The starting design was a 124-residue nanobody directed at signal peptidase I, the enzyme that removes signal peptides from exported proteins.

Target sequence: MRRQLLWTAAAAAAPVLAATALTWARRHFSVVTIAGGSMAPTYQDGDRVLVRRTDVRSLRAGDVVVIEEPRSGDQGGEVARSDVHQPATREWMIKRILALPGEPVPRADVPALATAPGEVVPRGCVVVVGDAGRRSYDSKQAGYFSLDRVLGVAVRPMRAN

Starting nanobody: QVQLVESGGGLVQAGGSLRLSCAASRRDSSILVMAWFRQAPGKEREFVAKIGLQDGKTTYGDSVKGRFTISRDKGKNTVYLQMDSLKPEDTAVYYCAAVRDYDWDGSSDEVDYWGQGTQVTVSS

This is the structural model for those sequences.
Amino acid sequence: MRRQLLWTAAAAAAPVLAATALTWARRHFSVVTIAGGSMAPTYQDGDRVLVRRTDVRSLRAGDVVVIEEPRSGDQGGEVARSDVHQPATREWMIKRILALPGEPVPRADVPALATAPGEVVPRGCVVVVGDAGRRSYDSKQAGYFSLDRVLGVAVRPMRAN
Amino acid sequence: QVQLVESGGGLVQAGGSLRLSCAASRRDSSILVMAWFRQAPGKEREFVAKIGLQDGKTTYGDSVKGRFTISRDKGKNTVYLQMDSLKPEDTAVYYCAAVRDYDWDGSSDEVDYWGQGTQVTVSS
């Protein structure tokens, strides 16, 4: 009788644990399709990539991140809701973090920041570069990107390069 | 493959203006720069202007600086060349080009896609 109750309880707990794990995975991971060649050869145009959604505090230099591309002139205070009329113009960028807030400004590697004020990357900013060098539009041209636009960390490609 | 289609060429009097258009057949997010070249008979293809598709930054060849303006329609796969104060020396076939290298220096041998070209003739 007690063994039957233990097996019944164990059998009921397994589906609940599986559902909880699946819900957790769906909240913390996404699959995105890479557009462009800025991370070649690490990632190619059309690659599907597993992205772990993450708190910006857990980011590290060298992480590959997916960043939402802002539309030109999209600098207003309430940006998150401002693009409901332009969903087709948003493209995902994938880049490698070179420097994070509080880290030294990488002036030697990032021409757009050569004369930037301050010794460290400002709060809310990130320095990103593409692995494809000249085939990447990134901080080398644009300087700082906003941490608010980071959607997550690329864990691995869904297809090997 | 992306196909580039130029339009807007024609015959114009010296001192006149003309506007060229180049439309890409589909989006290709790996294209970072679009540009115009021209080729007069018996001459090599000459860089005219380029524009960065993400930031709109432009660079011009010395012979056209101040007279030509390259622009883009960010919502479309289209770039334009506004040609003002045209001279007979501007007579050429004008080619649209697309490049996957943002730091591309304007060399014709590193262009990824070419258009068919459109004729511009400037009469004296």
């Amino acid at each position: 009788m007690r063994r039957q109750l233990l097996w019944t309880a164990a059998a009921a707990a397994a589906p609940v644990l599986a559902a909880t794990a699946l819900t957790w995975a769906r909240r913390h991971f996404s699959v995105v399709t890479i557009a462009g060649g800025s991370m070649a050869p690490t990632y190619q145009d059309g690659d599907r990539v597993l992205v772990r959604r993450t708190d910006v505090r857990s980011l590290r230099a060298g992480d590959v991140v997916v960043i939402e591309e802002p539309r030109s002139g999209d600098q207003g205070g309430e940006v998150a809701r401002s693009d409901v009329h332009q969903p087709a113009t948003r493209e995902w960028m994938i880049k490698r973090i070179l420097a994070l807030p509080g880290e030294p400004v990488p002036r030697a590697d990032v021409p757009a920041l050569a004369t930037a004020p301050g010794e460290v990357v400002p709060r809310g900013c990130v320095v990103v570069v593409g692995d494809a060098g000249r085939r990447s539009y990134d901080s080398k041209q644009a300087g700082y990107f906003s941490l608010d636009r980071v959607l997550g960390v690329a864990v691995r490609p869904m297809r090997a390069n | 493959q992306v196909q580039l289609v130029e339009s807007g060429g024609g015959l114009v009097q010296a001192g006149g203006s003309l506007r060229l258009s180049c439309a890409a057949s589909r989006r290709d997010s790996s294209i970072l720069v679009m540009a115009w070249f021209r080729q007069a008979p018996g001459k090599e293809r000459e860089f005219v202007a380029k524009i960065g598709l993400q930031d709109g930054k432009t660079t011009y060849g010395d012979s056209v600086k101040g007279r030509f303006t390259i622009s883009r329609d960010k919502g479309k796969n289209t770039v334009y060349l506004q040609m003002d104060s045209l001279k007979p020396e501007d007579t050429a076939v004008y080619y649209c080009a697309a490049v996957r290298d943002y730091d591309w220096d304007g060399s014709s041998d590193e262009v990824d896609y070419w258009g068919q070209g459109t004729q511009v003739t400037v009469s004296s």

Residues are numbered sequentially along each chain, without an antibody numbering scheme. The nanobody sat mainly on target loops. In its CDR3, Asp101, Tyr102 and Asp103 gathered around target Arg134, while Gln54 and Asp55 of CDR2 lay against target Tyr137. In CDR1, Leu32 rested on target Arg135 and Ser136, Ser30 met target Gly36, and Ser29 touched target Ala35 and hydrogen-bonded to target Glu91.

All structures and outcomes described here were computed, and none was tested by experiment. Each step was compared with the baseline, the best design up to that point.

## Step 1: D55E

The D55E variant lost predicted binding strength against the starting design. Asp55 had leaned on target Tyr137, and with glutamate the nanobody could not be placed reliably. Since the charge was unchanged, the extra methylene may have been hard to accommodate.

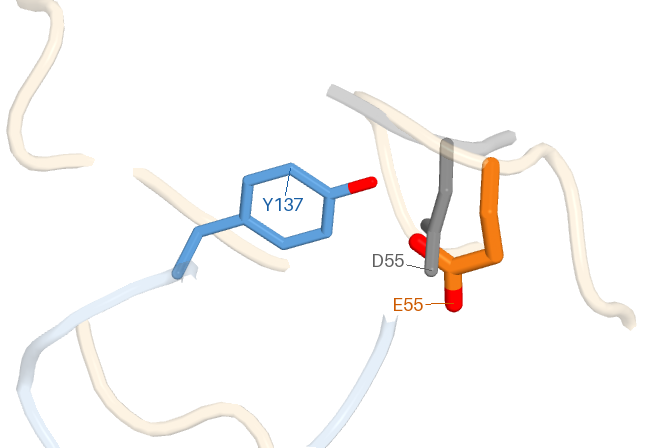
D55E beside target Tyr137, with the old side chain in gray, the new one in orange and the target in blue. Dashes in these pictures mark polar contacts in a single prediction; the description keeps to bonds found in a majority of the models.

## Step 2: D103F

Once D103F was in the sequence, predicted affinity was lower. The backbone of Asp103 had hydrogen-bonded to target Arg134. Phenylalanine could in principle have kept that bond, but no dependable binding mode emerged, suggesting that a wholly nonpolar ring suited this polar site poorly.

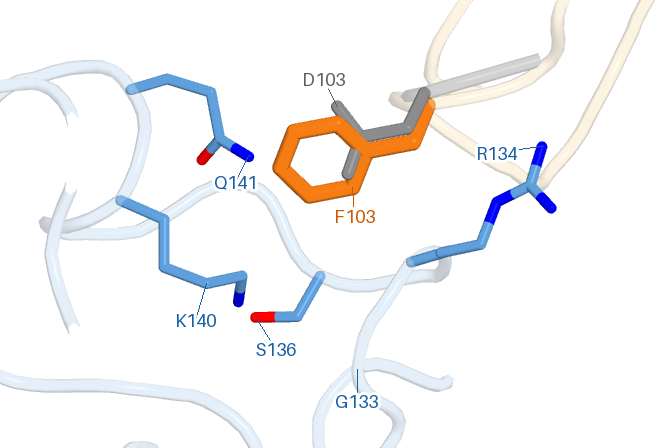
D103F laid onto the earlier design's pose, near target Arg134, Lys140 and Gln141.

## Step 3: D103Y

The modelled outcome for D103Y was a gain, and the variant became the baseline. Tyr103 kept the backbone hydrogen bond to target Arg134, packed against that residue and added a hydrogen bond to target Gln141. Tyrosine differs from phenylalanine only by a hydroxyl, so that polar tip probably made the ring useful here.

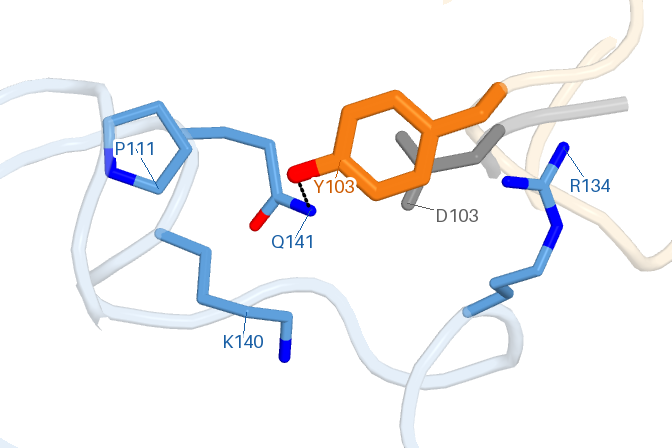
D103Y among target Pro111, Arg134, Lys140 and Gln141.

## Step 4: D101L

The computed interaction of the D101L variant was far weaker than the baseline's. Asp101 had lain against target Arg134 and formed a salt bridge with it. Leucine, similar in shape but uncharged, left the complex without a trustworthy arrangement, plausibly because the ion pair had anchored CDR3.

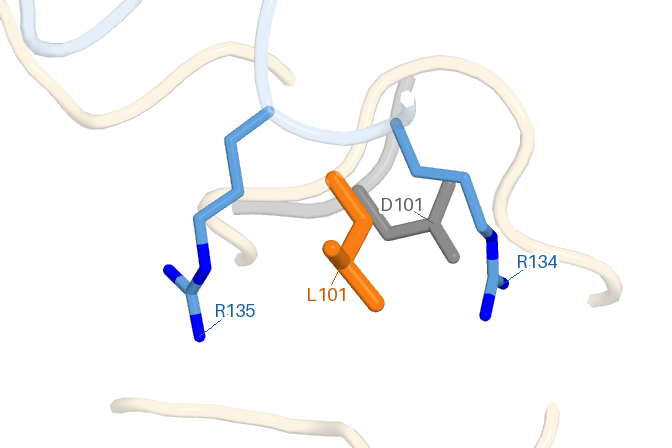
D101L beside target Arg134 and Arg135.

## Step 5: Y102E

With Y102E in place, expected affinity was much lower. Tyr102 had made a backbone-to-backbone hydrogen bond with target Arg134 and nestled against target Tyr137 and Gln141. The variant's placement was uncertain, and a flexible acid was probably a poor substitute for the broad aromatic face.

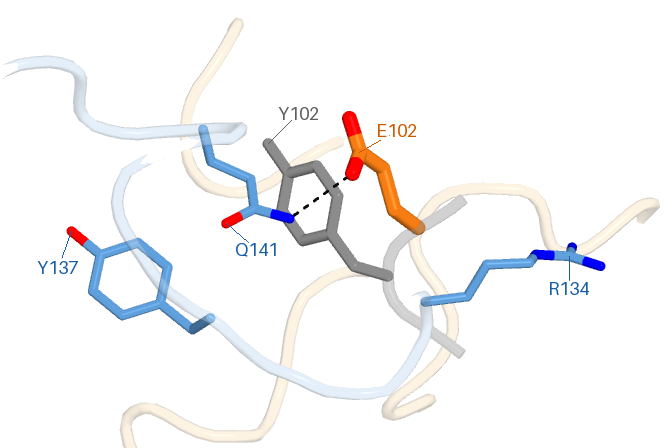
Y102E with target Arg134, Tyr137 and Gln141.

## Step 6: Y103N

Against the baseline, Y103N brought a large predicted loss. Tyr103 had engaged both Arg134 and Gln141 of the target, whereas asparagine gave no well-defined complex. Taken with the phenylalanine result, this suggested that the position benefited from a ring and a polar group together.

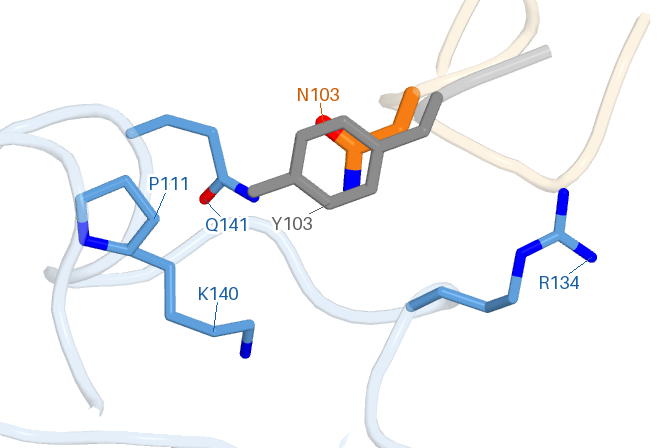
Y103N among target Pro111, Arg134, Lys140 and Gln141.

## Step 7: L32M

The L32M variant lost a great deal of modelled strength. Leu32 had fitted against target Arg135 and Ser136, and with methionine the nanobody's position became doubtful. Both side chains are hydrophobic, so leucine's compact, branched shape may have been what mattered.

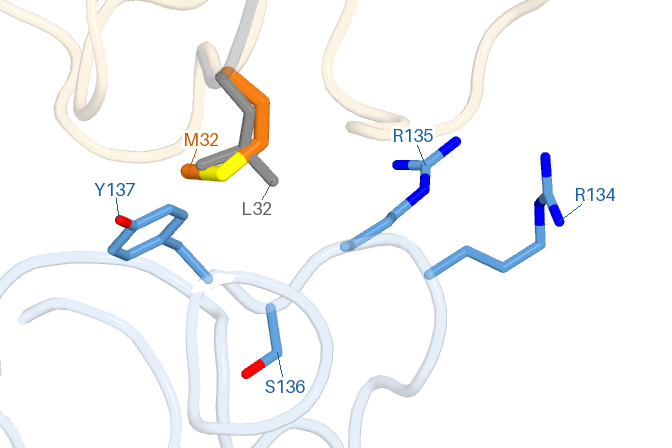
L32M against the target stretch from Arg134 to Tyr137.

## Step 8: Y102R

Once Y102R was introduced, computed affinity fell sharply. No convincing pose replaced the one in which Tyr102 lay on target Tyr137 and Gln141. Side chains of both charges had now fared badly here, pointing to loss of the neutral ring as the likely common cause.

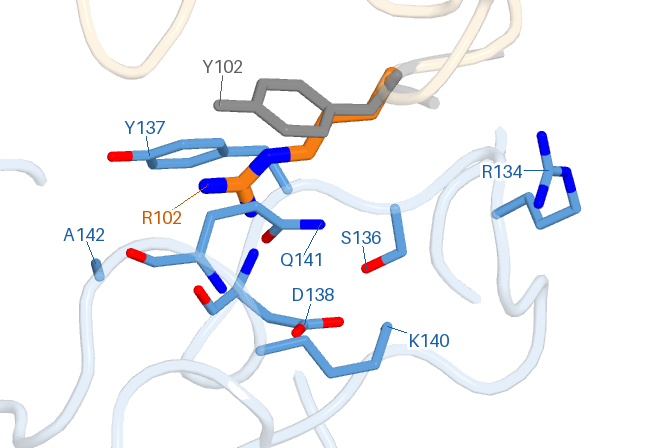
Y102R laid onto the earlier design's pose, near target Arg134, Tyr137, Lys140 and Gln141.

## Step 9: R100L

The predicted result of R100L was a gain, and the mutation joined D103Y in the baseline. Arg100 had pressed against target Arg135, bringing two positive charges together. Leucine kept the packing and presumably relieved the repulsion. The nanobody's Ser30 also acquired a hydrogen bond to the backbone of target Gly37.

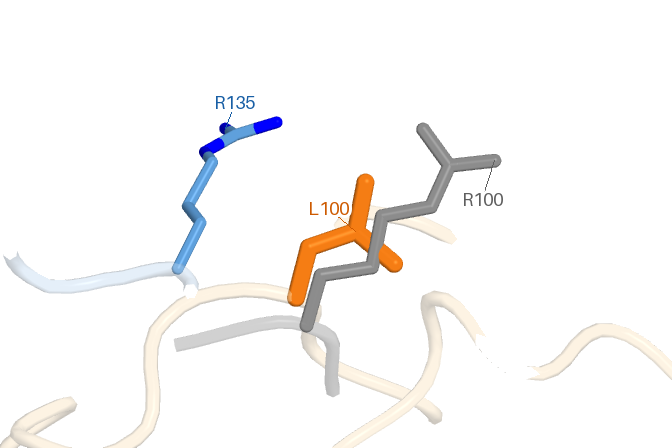
R100L beside target Arg135.

## Step 10: S29N

The S29N variant gained computed strength over the baseline and was carried forward. By this stage Ser29 only grazed the target, at Ala35, Gly36 and Gly76 through Glu78. Asn29 settled against target Ala35 and hydrogen-bonded to target Asp45, probably helped by the longer reach of its amide.

Nearby, the nanobody's Arg27 gained a salt bridge to target Glu91, while its Asp28 came close to the like-charged target Asp45. The new attractions apparently outweighed that repulsion.

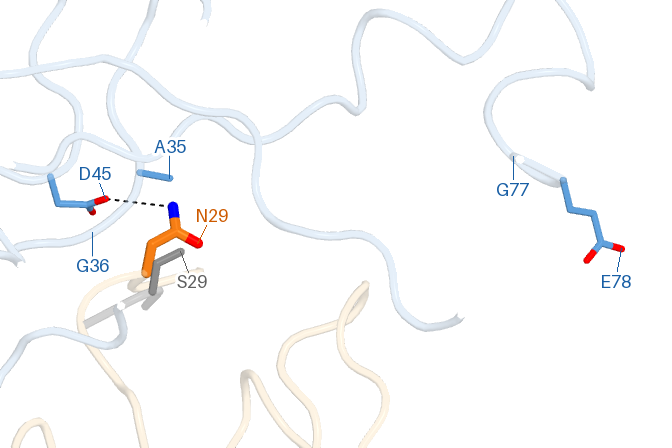
S29N with target Ala35, Gly36, Asp45, Gly77 and Glu78.

## Step 11: Q54H

With Q54H in the sequence, predicted affinity was about the same, and the baseline retained Gln54. Histidine preserved the contact with target Tyr137 and added packing and a hydrogen bond to target Glu69. The nanobody's Asp28 also no longer lay close to target Asp45. The contacts did not explain why these changes brought no benefit.

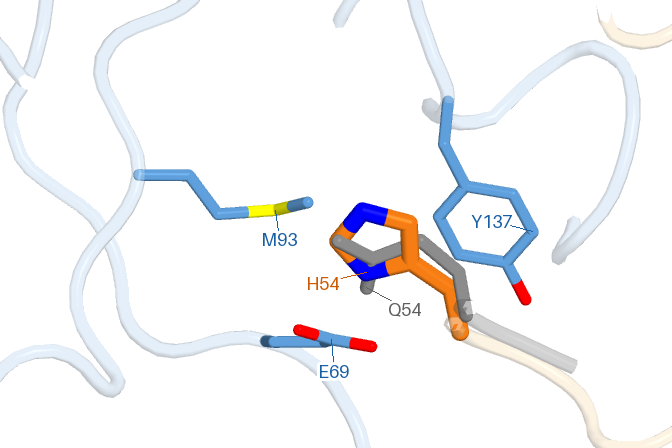
Q54H among target Glu69, Met93 and Tyr137.

## Step 12: D101E

Relative to the baseline, the modelled outcome for D101E was a large loss. Glu101 kept both the packing and the salt bridge with target Arg134, but the nanobody's Tyr103 lost its packing and backbone hydrogen bond to that arginine. The longer acid seemed to preserve its own pairing at its neighbor's expense.

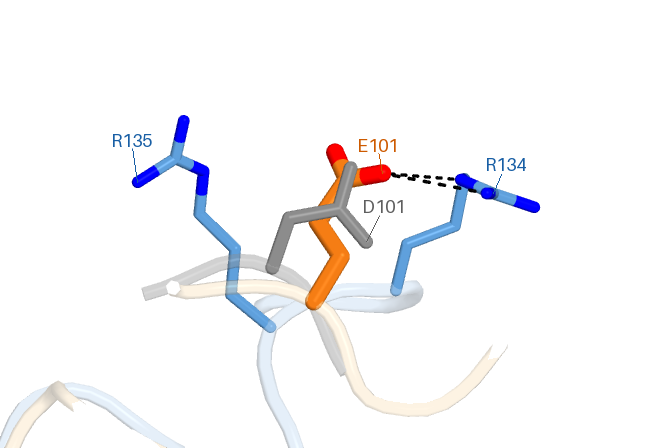
D101E beside target Arg134 and Arg135.

## Step 13: D101W

The interaction made by the D101W variant was predicted to be far weaker. Tryptophan still lay on target Arg134 but formed no salt bridge, and the nanobody's Tyr102 and Tyr103 both lost their backbone hydrogen bonds to that residue. Its Leu32 exchanged target Ser136 for target Tyr137.

New hydrogen bonds, from the Asn29 backbone to target Asp45 and from Tyr103 to the backbone of target Lys140, evidently did not compensate. Position 101 appeared to need both the charge and the short reach of aspartate.

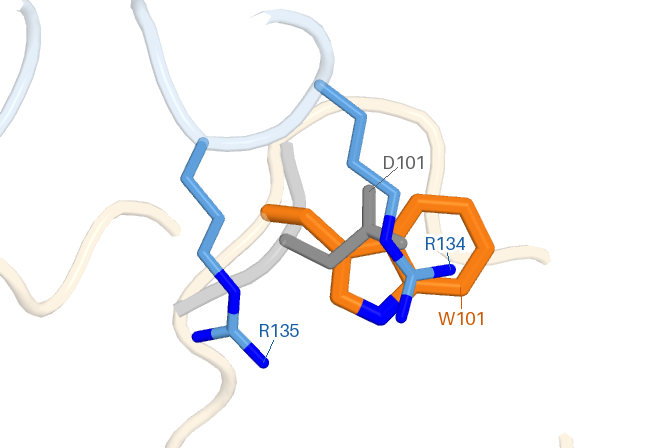
D101W beside target Arg134 and Arg135.

## Step 14: R27S

Once R27S was present, expected affinity was lower. Arg27 had formed a salt bridge with target Glu91, whereas serine merely brushed target Asp45. Loss of the ion pair was the likely cause.

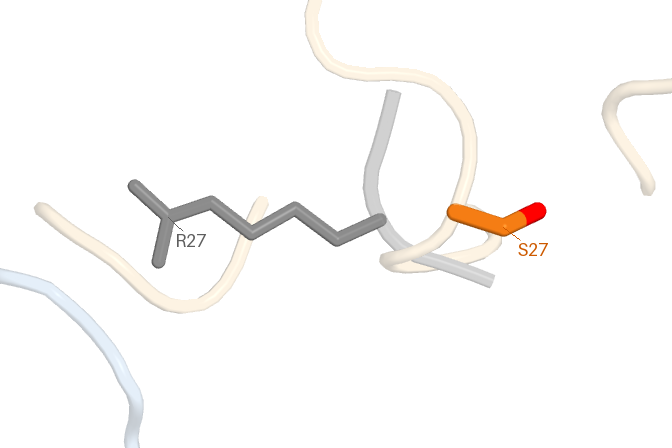
R27S with the old binder laid onto the new pose and no target residue near enough to be drawn.

## Step 15: S30R

The computed outcome for S30R was a gain, and the mutation entered the baseline. The hydrogen bond from Ser30 to the backbone of target Gly37 gave way to packing of Arg30 against target Asp45. No salt bridge appeared, but a positive charge may have eased the closeness of that acid to the nanobody's Asp28.

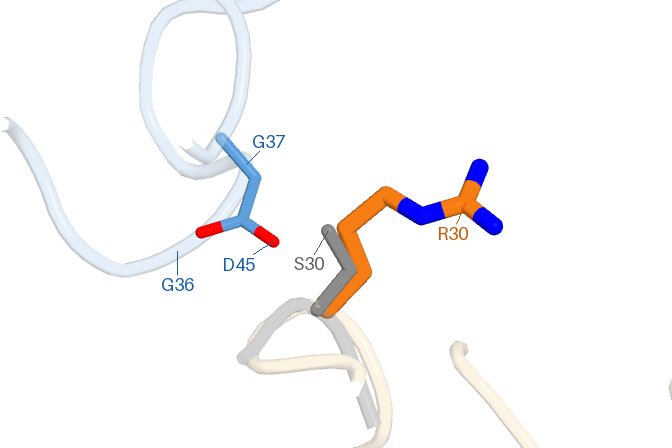
S30R with target Gly36, Gly37 and Asp45.

## Step 16: R27L

The R27L variant lost much predicted strength against the baseline. The salt bridge from Arg27 to target Glu91 disappeared, and leucine found no lasting contact with the target. As with serine, the result suggested that a long, positively charged side chain mattered here.

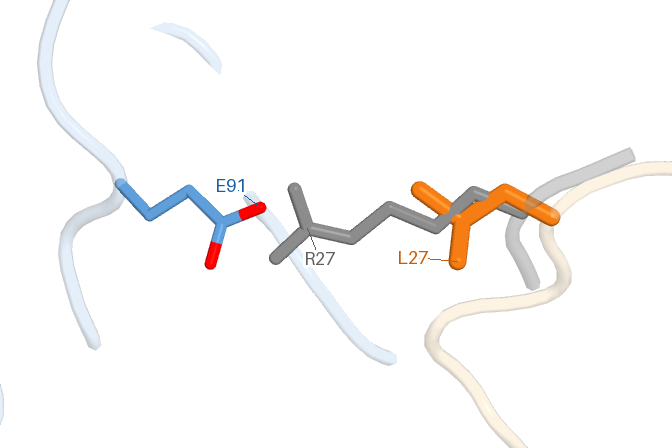
R27L near target Glu91.

## What the target favored

The best design combined S29N, S30R, R100L and D103Y. It was predicted to bind far better than the starting nanobody, and its interface was modelled with confidence.

Final nanobody: QVQLVESGGGLVQAGGSLRLSCAASRRDNRILVMAWFRQAPGKEREFVAKIGLQDGKTTYGDSVKGRFTISRDKGKNTVYLQMDSLKPEDTAVYYCAAVLDYYWDGSSDEVDYWGQGTQVTVSS

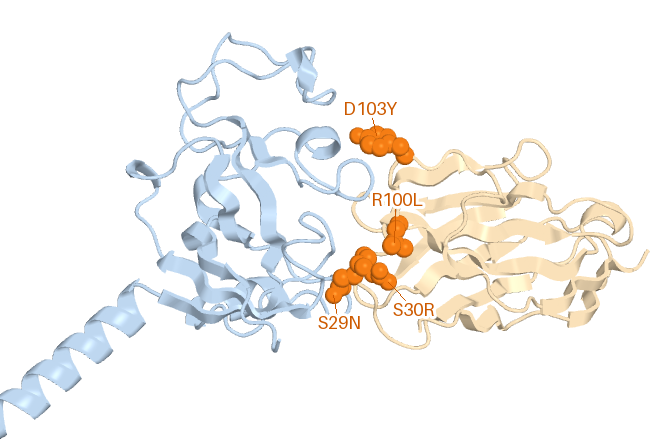
The whole final complex, with the target in pale blue, the nanobody in pale orange and the side chains that differ from the start as orange spheres.

The predictions favored a binder built around the target loop from Arg134 to Tyr137. In CDR3, that meant a short acid at 101 to pair with target Arg134, tyrosine at 102 to lie on target Tyr137 and Gln141, and a hydroxyl-bearing ring at 103 to span target Arg134 and Gln141. Target Arg135 was best met by leucines at binder positions 32 and 100, and it also formed a salt bridge with the binder's Asp112.

Toward the target's acidic Asp45 and Glu91, the predictions favored arginines at binder positions 27 and 30 and an amide at 29. In CDR2, position 54 accepted glutamine or histidine, while 55 preferred aspartate to glutamate.

They weighed against a positive charge at binder position 100, removal of the charge at 27 or 101, and replacement of the tyrosine at 102 or 103. Even conservative exchanges such as L32M and D101E carried large predicted costs, suggesting that this target loop was sensitive to side-chain length and shape as well as charge.